# Designing a minibinder against a GNAT family N-acetyltransferase

Target, a GNAT family N-acetyltransferase from Gammaproteobacteria: MKFLTLSQAPQLMPTVAHWYFDTWGARVPGHTFDDEQQRLEVFLHDNELPMLLMAMQDDTPIAAAQLKFHERTEHPQRLHWLGGVFVTPEHRGHDLASAMIETLMQKARGYGVREVFLQTEHDDGGLYKRLGWEPLERQTHRTGVPVRIMRRVLPLAG

Starting binder: MKESLLEELKELGIYPLDENGNPMEITKEQFKFILSIIKEHPKKKGKIPIFFEGYPYYVKREKA

The two are predicted to dock like this:
Amino acid sequence: MKFLTLSQAPQLMPTVAHWYFDTWGARVPGHTFDDEQQRLEVFLHDNELPMLLMAMQDDTPIAAAQLKFHERTEHPQRLHWLGGVFVTPEHRGHDLASAMIETLMQKARGYGVREVFLQTEHDDGGLYKRLGWEPLERQTHRTGVPVRIMRRVLPLAG
Amino acid sequence: MKESLLEELKELGIYPLDENGNPMEITKEQFKFILSIIKEHPKKKGKIPIFFEGYPYYVKREKA
């Protein structure tokens, strides 16, 4: 299994954009596929934060995840967020997602990131609980869906 | 006092930009968030995207 950032393989952006659009973006009123691609342009600059990591099977991307700066008004110290976790249907399983997320967390450690947050519809944390995220408060996503906020502490990189 | 926040950032070589790349006003909370990012990532430069309410805005960081 090989991992690349989107900045390392920018030609793959339309493929990743289709994943996010079909999974989430098409449900947002007024949000188009072109809008999805435009938002992903933030990940094309270089191999650092914010970052979109892809899992590769040979030259084919099969999964993606994002590590980004996301402002939450009530908690301005929560800087770094995991999001956009997607695995293609034929490769779904916790092993691939787990490997990709752990790789992304090790890259985050290399940039001095000490904690990473996320939101999930799985109130018990699901996979993220097993990967070391601990639950914090419940919130409501802007779509009205209840979510659990979670936090994982990363040891300082040596 | 609001103008002093942007002036403080400008003295640090930091310029908040909206989604379209135009200069933007910032809140006190955004000011604190921007400074926290810079403190945690002191060598990061260029156009730094920050997501808010599902949309990115940018902080352009130029080193004087």
């Amino acid at each position: 299994m090989k991992f690349l950032t989107l900045s390392q393989a920018p030609q793959l952006m339309p493929t990743v954009a289709h994943w996010y659009f079909d999974t989430w973006g098409a449900r947002v009123p007024g949000h188009t596929f072109d809008d999805e691609q435009q938002r992903l342009e933030v990940f094309l600059h270089d191999n650092e934060l914010p970052m979109l990591l892809m899992a590769m099977q040979d030259d084919t991307p099969i999964a993606a995840a994002q590590l980004k700066f996301h402002e939450r008004t009530e908690h301005p110290q929560r800087l770094h967020w995991l999001g956009g976790v997607f695995v293609t249907p034929e490769h779904r399983g916790h092993d691939l997602a787990s490997a990709m997320i752990e790789t992304l967390m090790q890259k985050a450690r290399g940039y001095g990131v000490r904690e990473v947050f996320l939101q999930t519809e799985h109130d018990d944390g699901g996979l993220y609980k097993r990967l070391g995220w601990e639950p914090l408060e419940r919130q409501t996503h802007r779509t009205g869906v209840p979510v659990r906020i979670m936090r994982r502490v990363l040891p300082l990189a040596g | 006092m609001k103008e002093s926040l942007l002036e403080e950032l400008k003295e640090l070589g930091i310029y908040p930009l909206d989604e379209n790349g135009n200069p933007m006003e910032i809140t006190k909370e955004q000011f604190k968030f921007i400074l926290s990012i810079i403190k945690e990532h002191p060598k990061k430069k260029g156009k730094i995207p920050i997501f808010f309410e599902g949309y990115p805005y940018y902080v352009k960081r130029e080193k004087a």

All structures and binding outcomes here are computed predictions, not measurements.

## Variant 1

Binder F52 packs against target E71, Y57 hydrogen-bonds to it, and G54's backbone bonds to target R39. What does F52->S + G54->W + Y57->H do?

Prediction: Computed binding goes down sharply, and no reliable pose emerges. Serine offers little packing surface, and tryptophan may not suit a loop built around glycine.

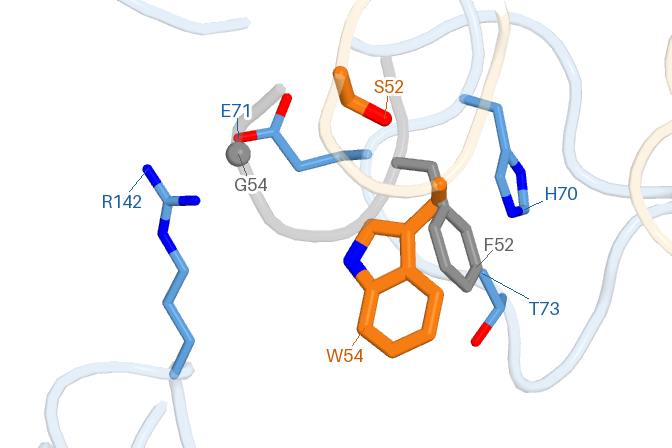
F52->S and G54->W near target H70, E71, T73 and R142, with old side chains gray, new ones orange and target residues blue. Each close-up shows one of several predicted models, with close polar atoms joined by dashes; the text goes by what most predictions agree on, which may be fewer bonds.

## Variant 2

Binder E40, F52 and Y58 rest on target L79, E71 and V42, respectively. How does E40->K + F52->Y + Y58->W fare?

Prediction: It underperforms badly in silico, with its placement uncertain. The charge reversal or either larger ring could be responsible.

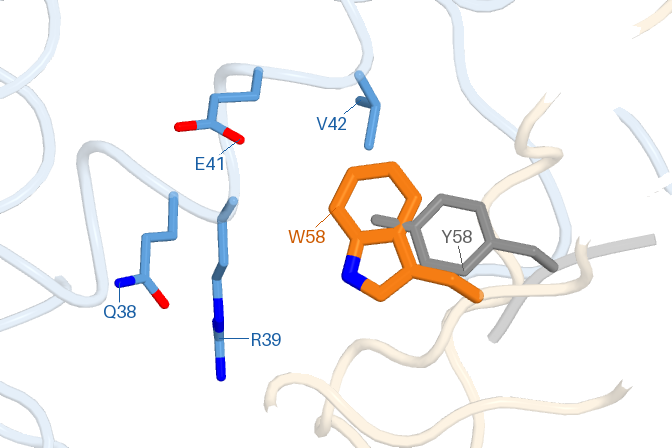
Y58->W near target Q38, R39, E41 and V42.

## Variant 3

Binder F33 packs against target H70, E71, P76 and L79, the last shared with binder E40. What follows from F33->I + E40->D?

Prediction: The pair is predicted to destabilize the complex greatly. No dependable pose is found, but the smaller side chains may fall short of target L79.

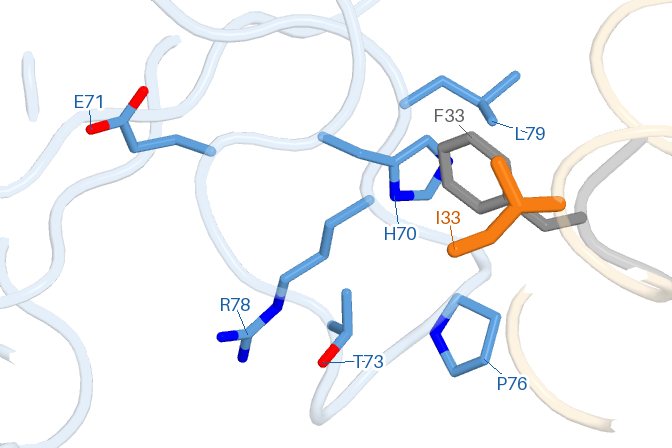
F33->I near target H70, E71, P76 and L79.

## Variant 4

Binder I37 and H41 both touch target F69, and H41 also packs against and hydrogen-bonds to target H80. What is the effect of I37->L + H41->N?

Prediction: It is predicted to be strongly deleterious, leaving the binding mode unresolved. Asparagine can hydrogen-bond but lacks a ring, which may matter beside two aromatic residues.

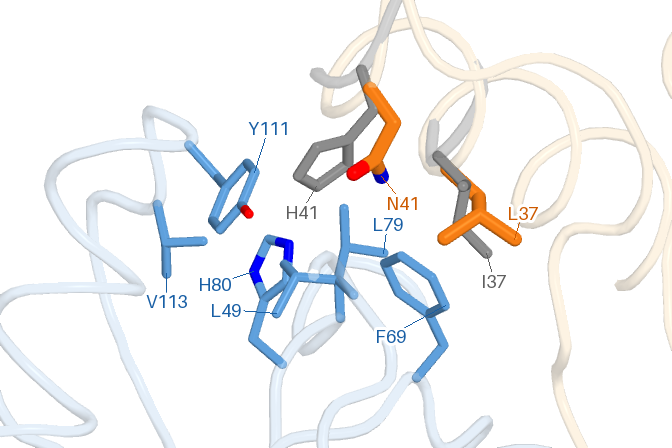
I37->L and H41->N near target F69, L79 and H80, laid onto the incumbent's pose.

## Variant 5

Binder F51 packs against target V42, F43, K68 and H70, and pairs its backbone with F69 and E71. Binder Y57 hydrogen-bonds to target E71. How does F51->L + Y57->F compare?

Prediction: Computed binding goes down, and the pose is uncertain. Phenylalanine lacks the hydroxyl that probably bonds to target E71, though leucine may also contribute.

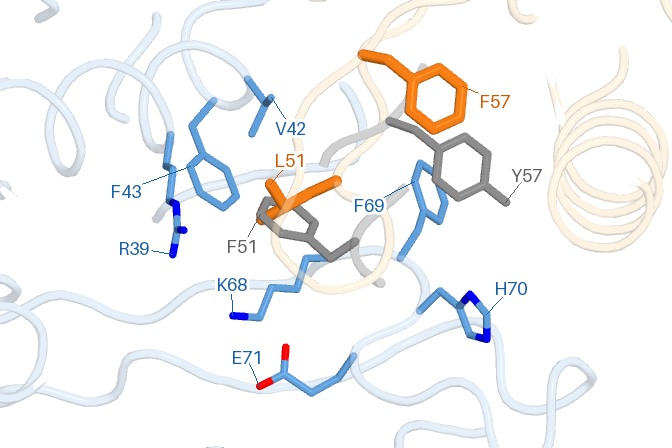
F51->L and Y57->F near target V42, F43, K68 and E71.

## Variant 6

Binder E29 grazes target E71 and T73, while S36 rests on target L79 and F52 on E71. What does E29->Y + S36->E + F52->W do?

Prediction: The variant underperforms in silico and yields no trustworthy pose. All three side chains grow, so crowding is one possibility.

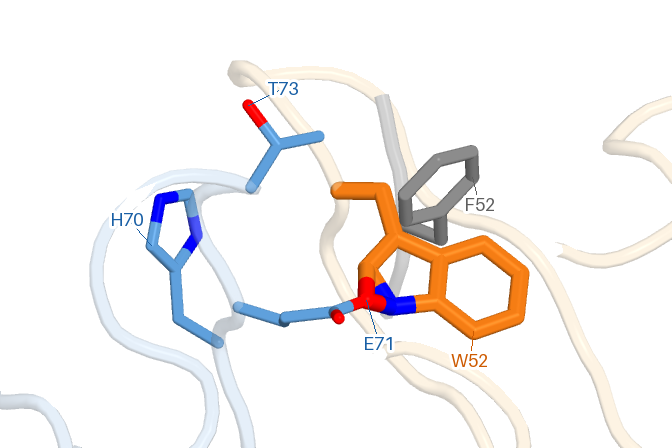
F52->W near target H70, E71 and T73.

## Variant 7

Binder F33 lies against target H70, E71, P76 and L79, and binder H41 against target F69 and H80. What happens with F33->K + H41->K?

Prediction: Computed binding drops steeply, with no settled placement. Flexible, charged lysines may be poor substitutes for rings on these partly nonpolar patches.

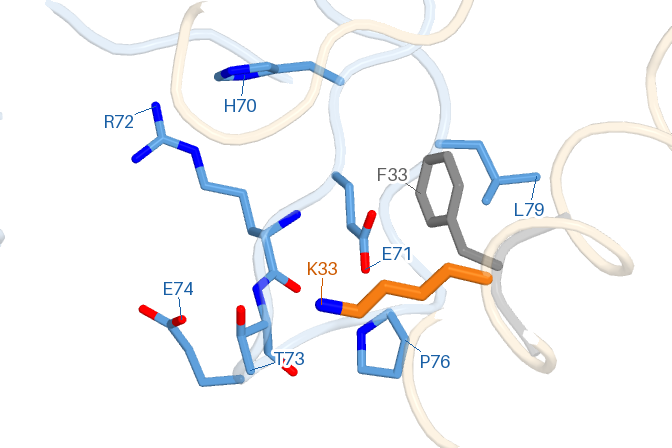
F33->K near target H70, E71, P76 and L79, laid onto the incumbent's pose.

## Variant 8

Binder P49 packs against target V42 and P50, and G54's backbone bonds to target R39. How does P49->L + G54->R fare?

Prediction: It is predicted to be highly deleterious, and no reliable pose appears. Proline restrains a backbone and glycine permits unusual turns, so either loss might distort the binder.

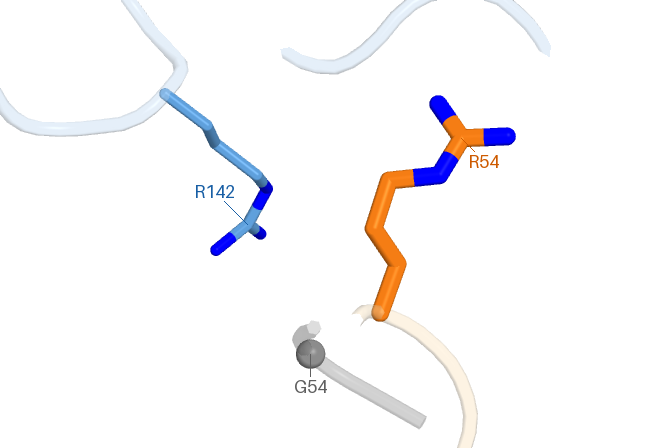
G54->R near target R142, laid onto the incumbent's pose.

## Variant 9

Binder Q30 brushes target E71, and F52 packs against it. Binder Y55 rests on and hydrogen-bonds to target R39. What follows from Q30->E + F52->L + Y55->F?

Prediction: The set is predicted to destabilize the complex severely, leaving its geometry unclear. The new glutamate could repel target E71, and phenylalanine lacks tyrosine's hydroxyl for bonding to R39.

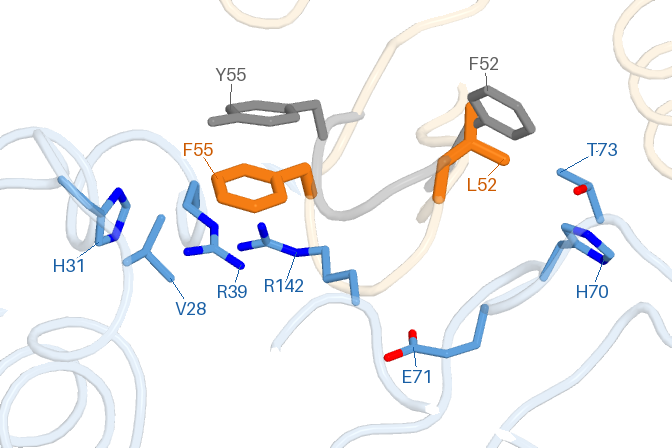
F52->L and Y55->F near target H31, R39, E71 and T73.

## Variant 10

Binder I48 packs against target F69, while I50 only skims target F69 and E71. What is the effect of I48->V + I50->L?

Prediction: Computed binding falls a long way, without a dependable pose. These few contacts do not explain so large a loss from conservative replacements.

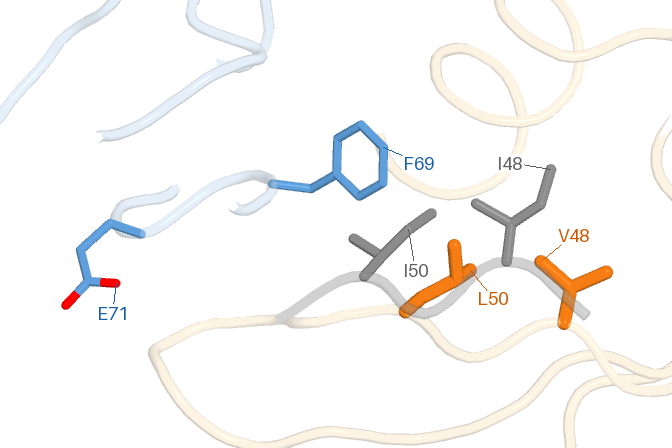
I48->V and I50->L near target F69 and E71.

## Variant 11

Binder F33 covers target H70, E71, P76 and L79, and binder P49 meets target V42 and P50. How does F33->Q + P49->I compare?

Prediction: It underperforms by a wide margin in silico. The pose is uncertain, and with two separate patches altered, neither replacement can be singled out.

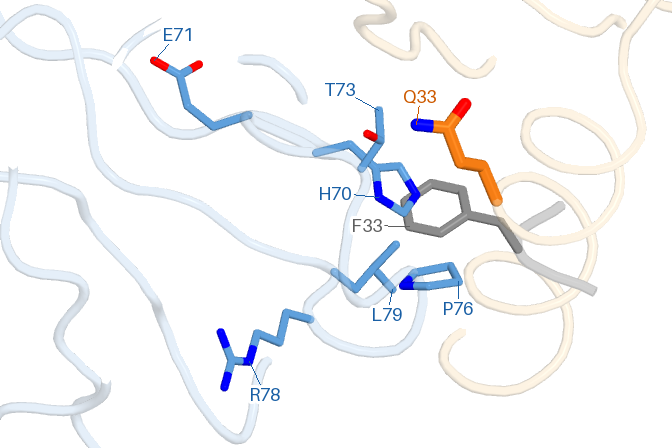
F33->Q near target H70, E71, P76 and L79.

## Variant 12

Binder F33 and P49 still hold those contacts, and Y57 hydrogen-bonds to target E71. What does F33->L + P49->D + Y57->F do?

Prediction: The combination is predicted to be very deleterious, with no credible placement. Aspartate puts a charge beside nonpolar target V42 and P50, a plausible cost alongside the lost hydroxyl.

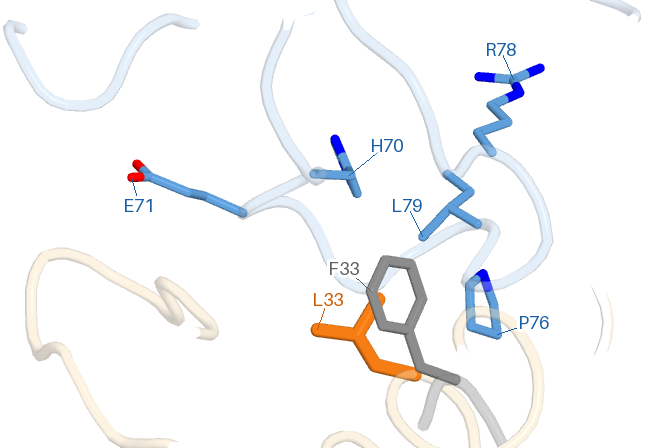
F33->L near target H70, E71, P76 and L79.

## Variant 13

Binder F33 packs around target H70 and P76, and H41 engages target F69 and H80. Binder K44 touches target F69, forms a salt bridge with E48 and bonds to L49's backbone. What happens with F33->Q + H41->Y + K44->R?

Prediction: Computed binding goes up greatly, and this variant becomes the incumbent. Binder Q33 packs against target H70 and P76, bonds through its own backbone to H70, and bonds to R72's backbone. Binder Y41 preserves histidine's contacts, while R44 keeps both polar links but leaves target F69.

Elsewhere, binder K32 gains target P76, and S36 and I37 gain H70. Packing is lost between binder S36 and target L79, F51 and H70, and F52 and E71.

Tyrosine may succeed by offering both a ring and a hydrogen bond, and glutamine by suiting a partly polar patch. No replacement is isolated, however, and F33->Q also appears in the unsuccessful variant 11.

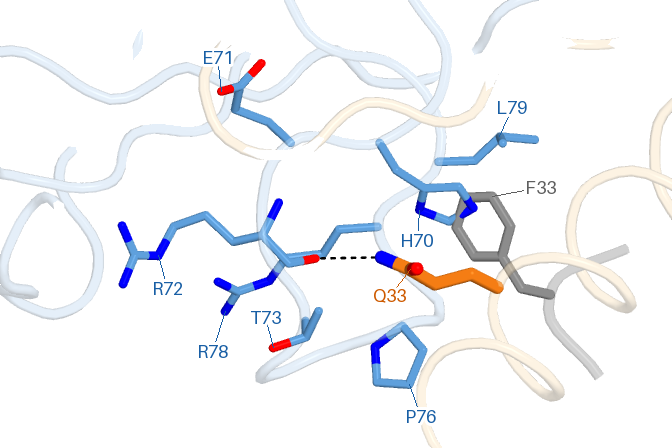
F33->Q near target H70, R72, T73 and P76.

## Variant 14

In the new incumbent, binder E19 forms a salt bridge with target R39. Binder F51 packs against target V42, F43, P50 and K68 and pairs its backbone with F69 and E71. How does E19->R + F51->Q fare?

Prediction: It outperforms in silico and takes over as the incumbent. Binder R19 packs against target Q38 and forms a salt bridge with E41. Binder Q51 bonds to target R39's backbone and retains V42, giving up the other contacts.

Binder E53's backbone now bonds to target R39. Binder Y55 moves from target H31 to D35, P56 moves from R39 to Q38, and S36 loses its bond to H70. The pair may seat the binder better along this charged target helix, where glutamine can make a side-chain hydrogen bond that the leucine of variant 5 cannot.

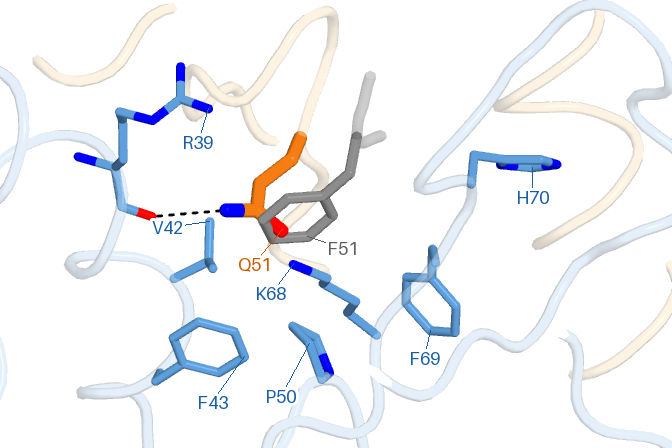
F51->Q near target R39, V42, F43 and F69.

## Variant 15

Binder Q33 hydrogen-bonds to target H70 and packs against H70 and T73. Binder P49 touches target V42, H45 and P50, and E53's backbone bonds to target R39. What follows from Q33->M + P49->I + E53->N?

Prediction: The set is predicted to destabilize the complex greatly. Binder M33 adds packing with target P76 but loses the hydrogen bond, I49 loses target P50, and N53 makes only glancing contacts. Binder S36 regains its bond to target H70, but Q51's bond to R39 disappears, as does packing of F52 on T73 and Y55 on D35. The weakened hold on target R39 may explain part of the loss.

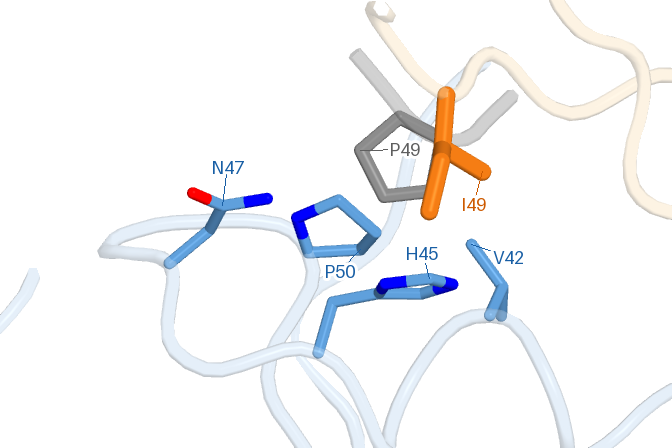
P49->I near target V42, H45, N47 and P50.

## Variant 16

Binder L35, in a helix, and K43, in a loop, make no lasting contact with the target. What is the effect of L35->K + K43->N?

Prediction: The pair is predicted to be neutral, so the incumbent stays. Neither new side chain engages the target steadily, which probably explains the tolerance.

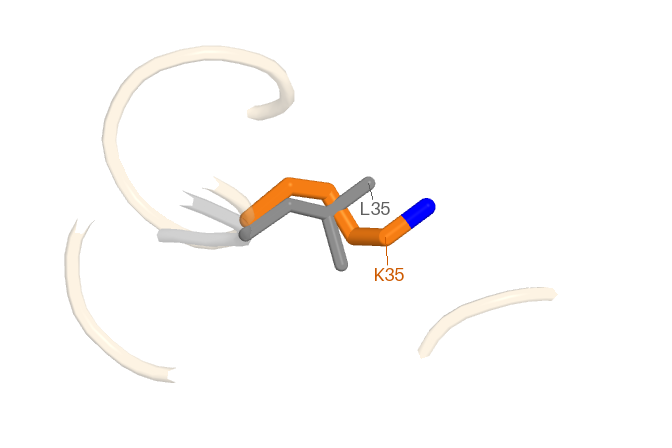
L35->K, with no target residue close enough to draw.

## Variant 17

Binder Q33 engages target H70 and T73, P49 meets target V42, H45 and P50, and E53's backbone bonds to target R39. How does Q33->A + P49->F + E53->K compare?

Prediction: Computed binding goes down. Binder A33 keeps only its packing on target H70, F49 retains proline's partners, and K53 loses the R39 bond and merely grazes target R142. Binder E29 gains a bond to target T73, but E40 leaves H80 and Y55 leaves D35 and R39. Lost hydrogen bonds and a positive charge near target arginines are plausible causes.

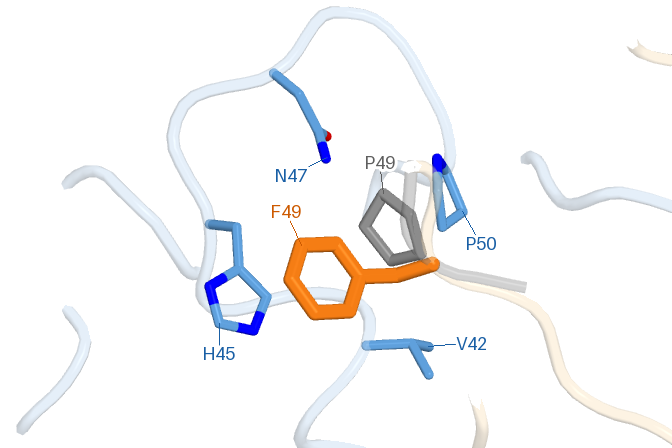
P49->F near target V42, H45, N47 and P50.

## The best design and what the predictions favor

Variant 14 is the best overall, carrying E19->R + F33->Q + H41->Y + K44->R + F51->Q. Its modeled interface is confident, and it far outperforms the start in silico.

Final binder: MKESLLEELKELGIYPLDRNGNPMEITKEQFKQILSIIKEYPKRKGKIPIQFEGYPYYVKREKA

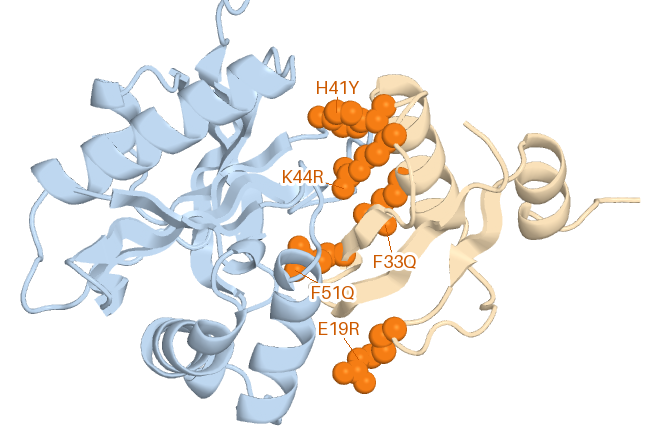
The final complex, with the target pale blue, the binder pale orange and side chains that differ from the start as orange spheres.

Because replacements come in groups, each positional preference is an inference. Around target F69, H70, L79 and H80, the predictions favor nonpolar packing supported by hydrogen bonds: glutamine at binder position 33, isoleucine at 37 and a hydrogen-bonding ring such as tyrosine at 41. Binder R44 extends the interface to target N47 and L49's backbone.

Along the target helix from D35 to V42, they favor arginine at binder position 19 to pair with target E41, and glutamine at 51 and glutamate at 53 to bond with target R39. Binder Y55 and P56 pack against this helix, with P49 and Y58 reaching target H45.

The predictions argue against asparagine or lysine at binder position 41, and against replacing P49, F52, E53, G54 or Y57, since every variant that does so underperforms. Binder positions 35 and 43, off the interface, appear to tolerate change.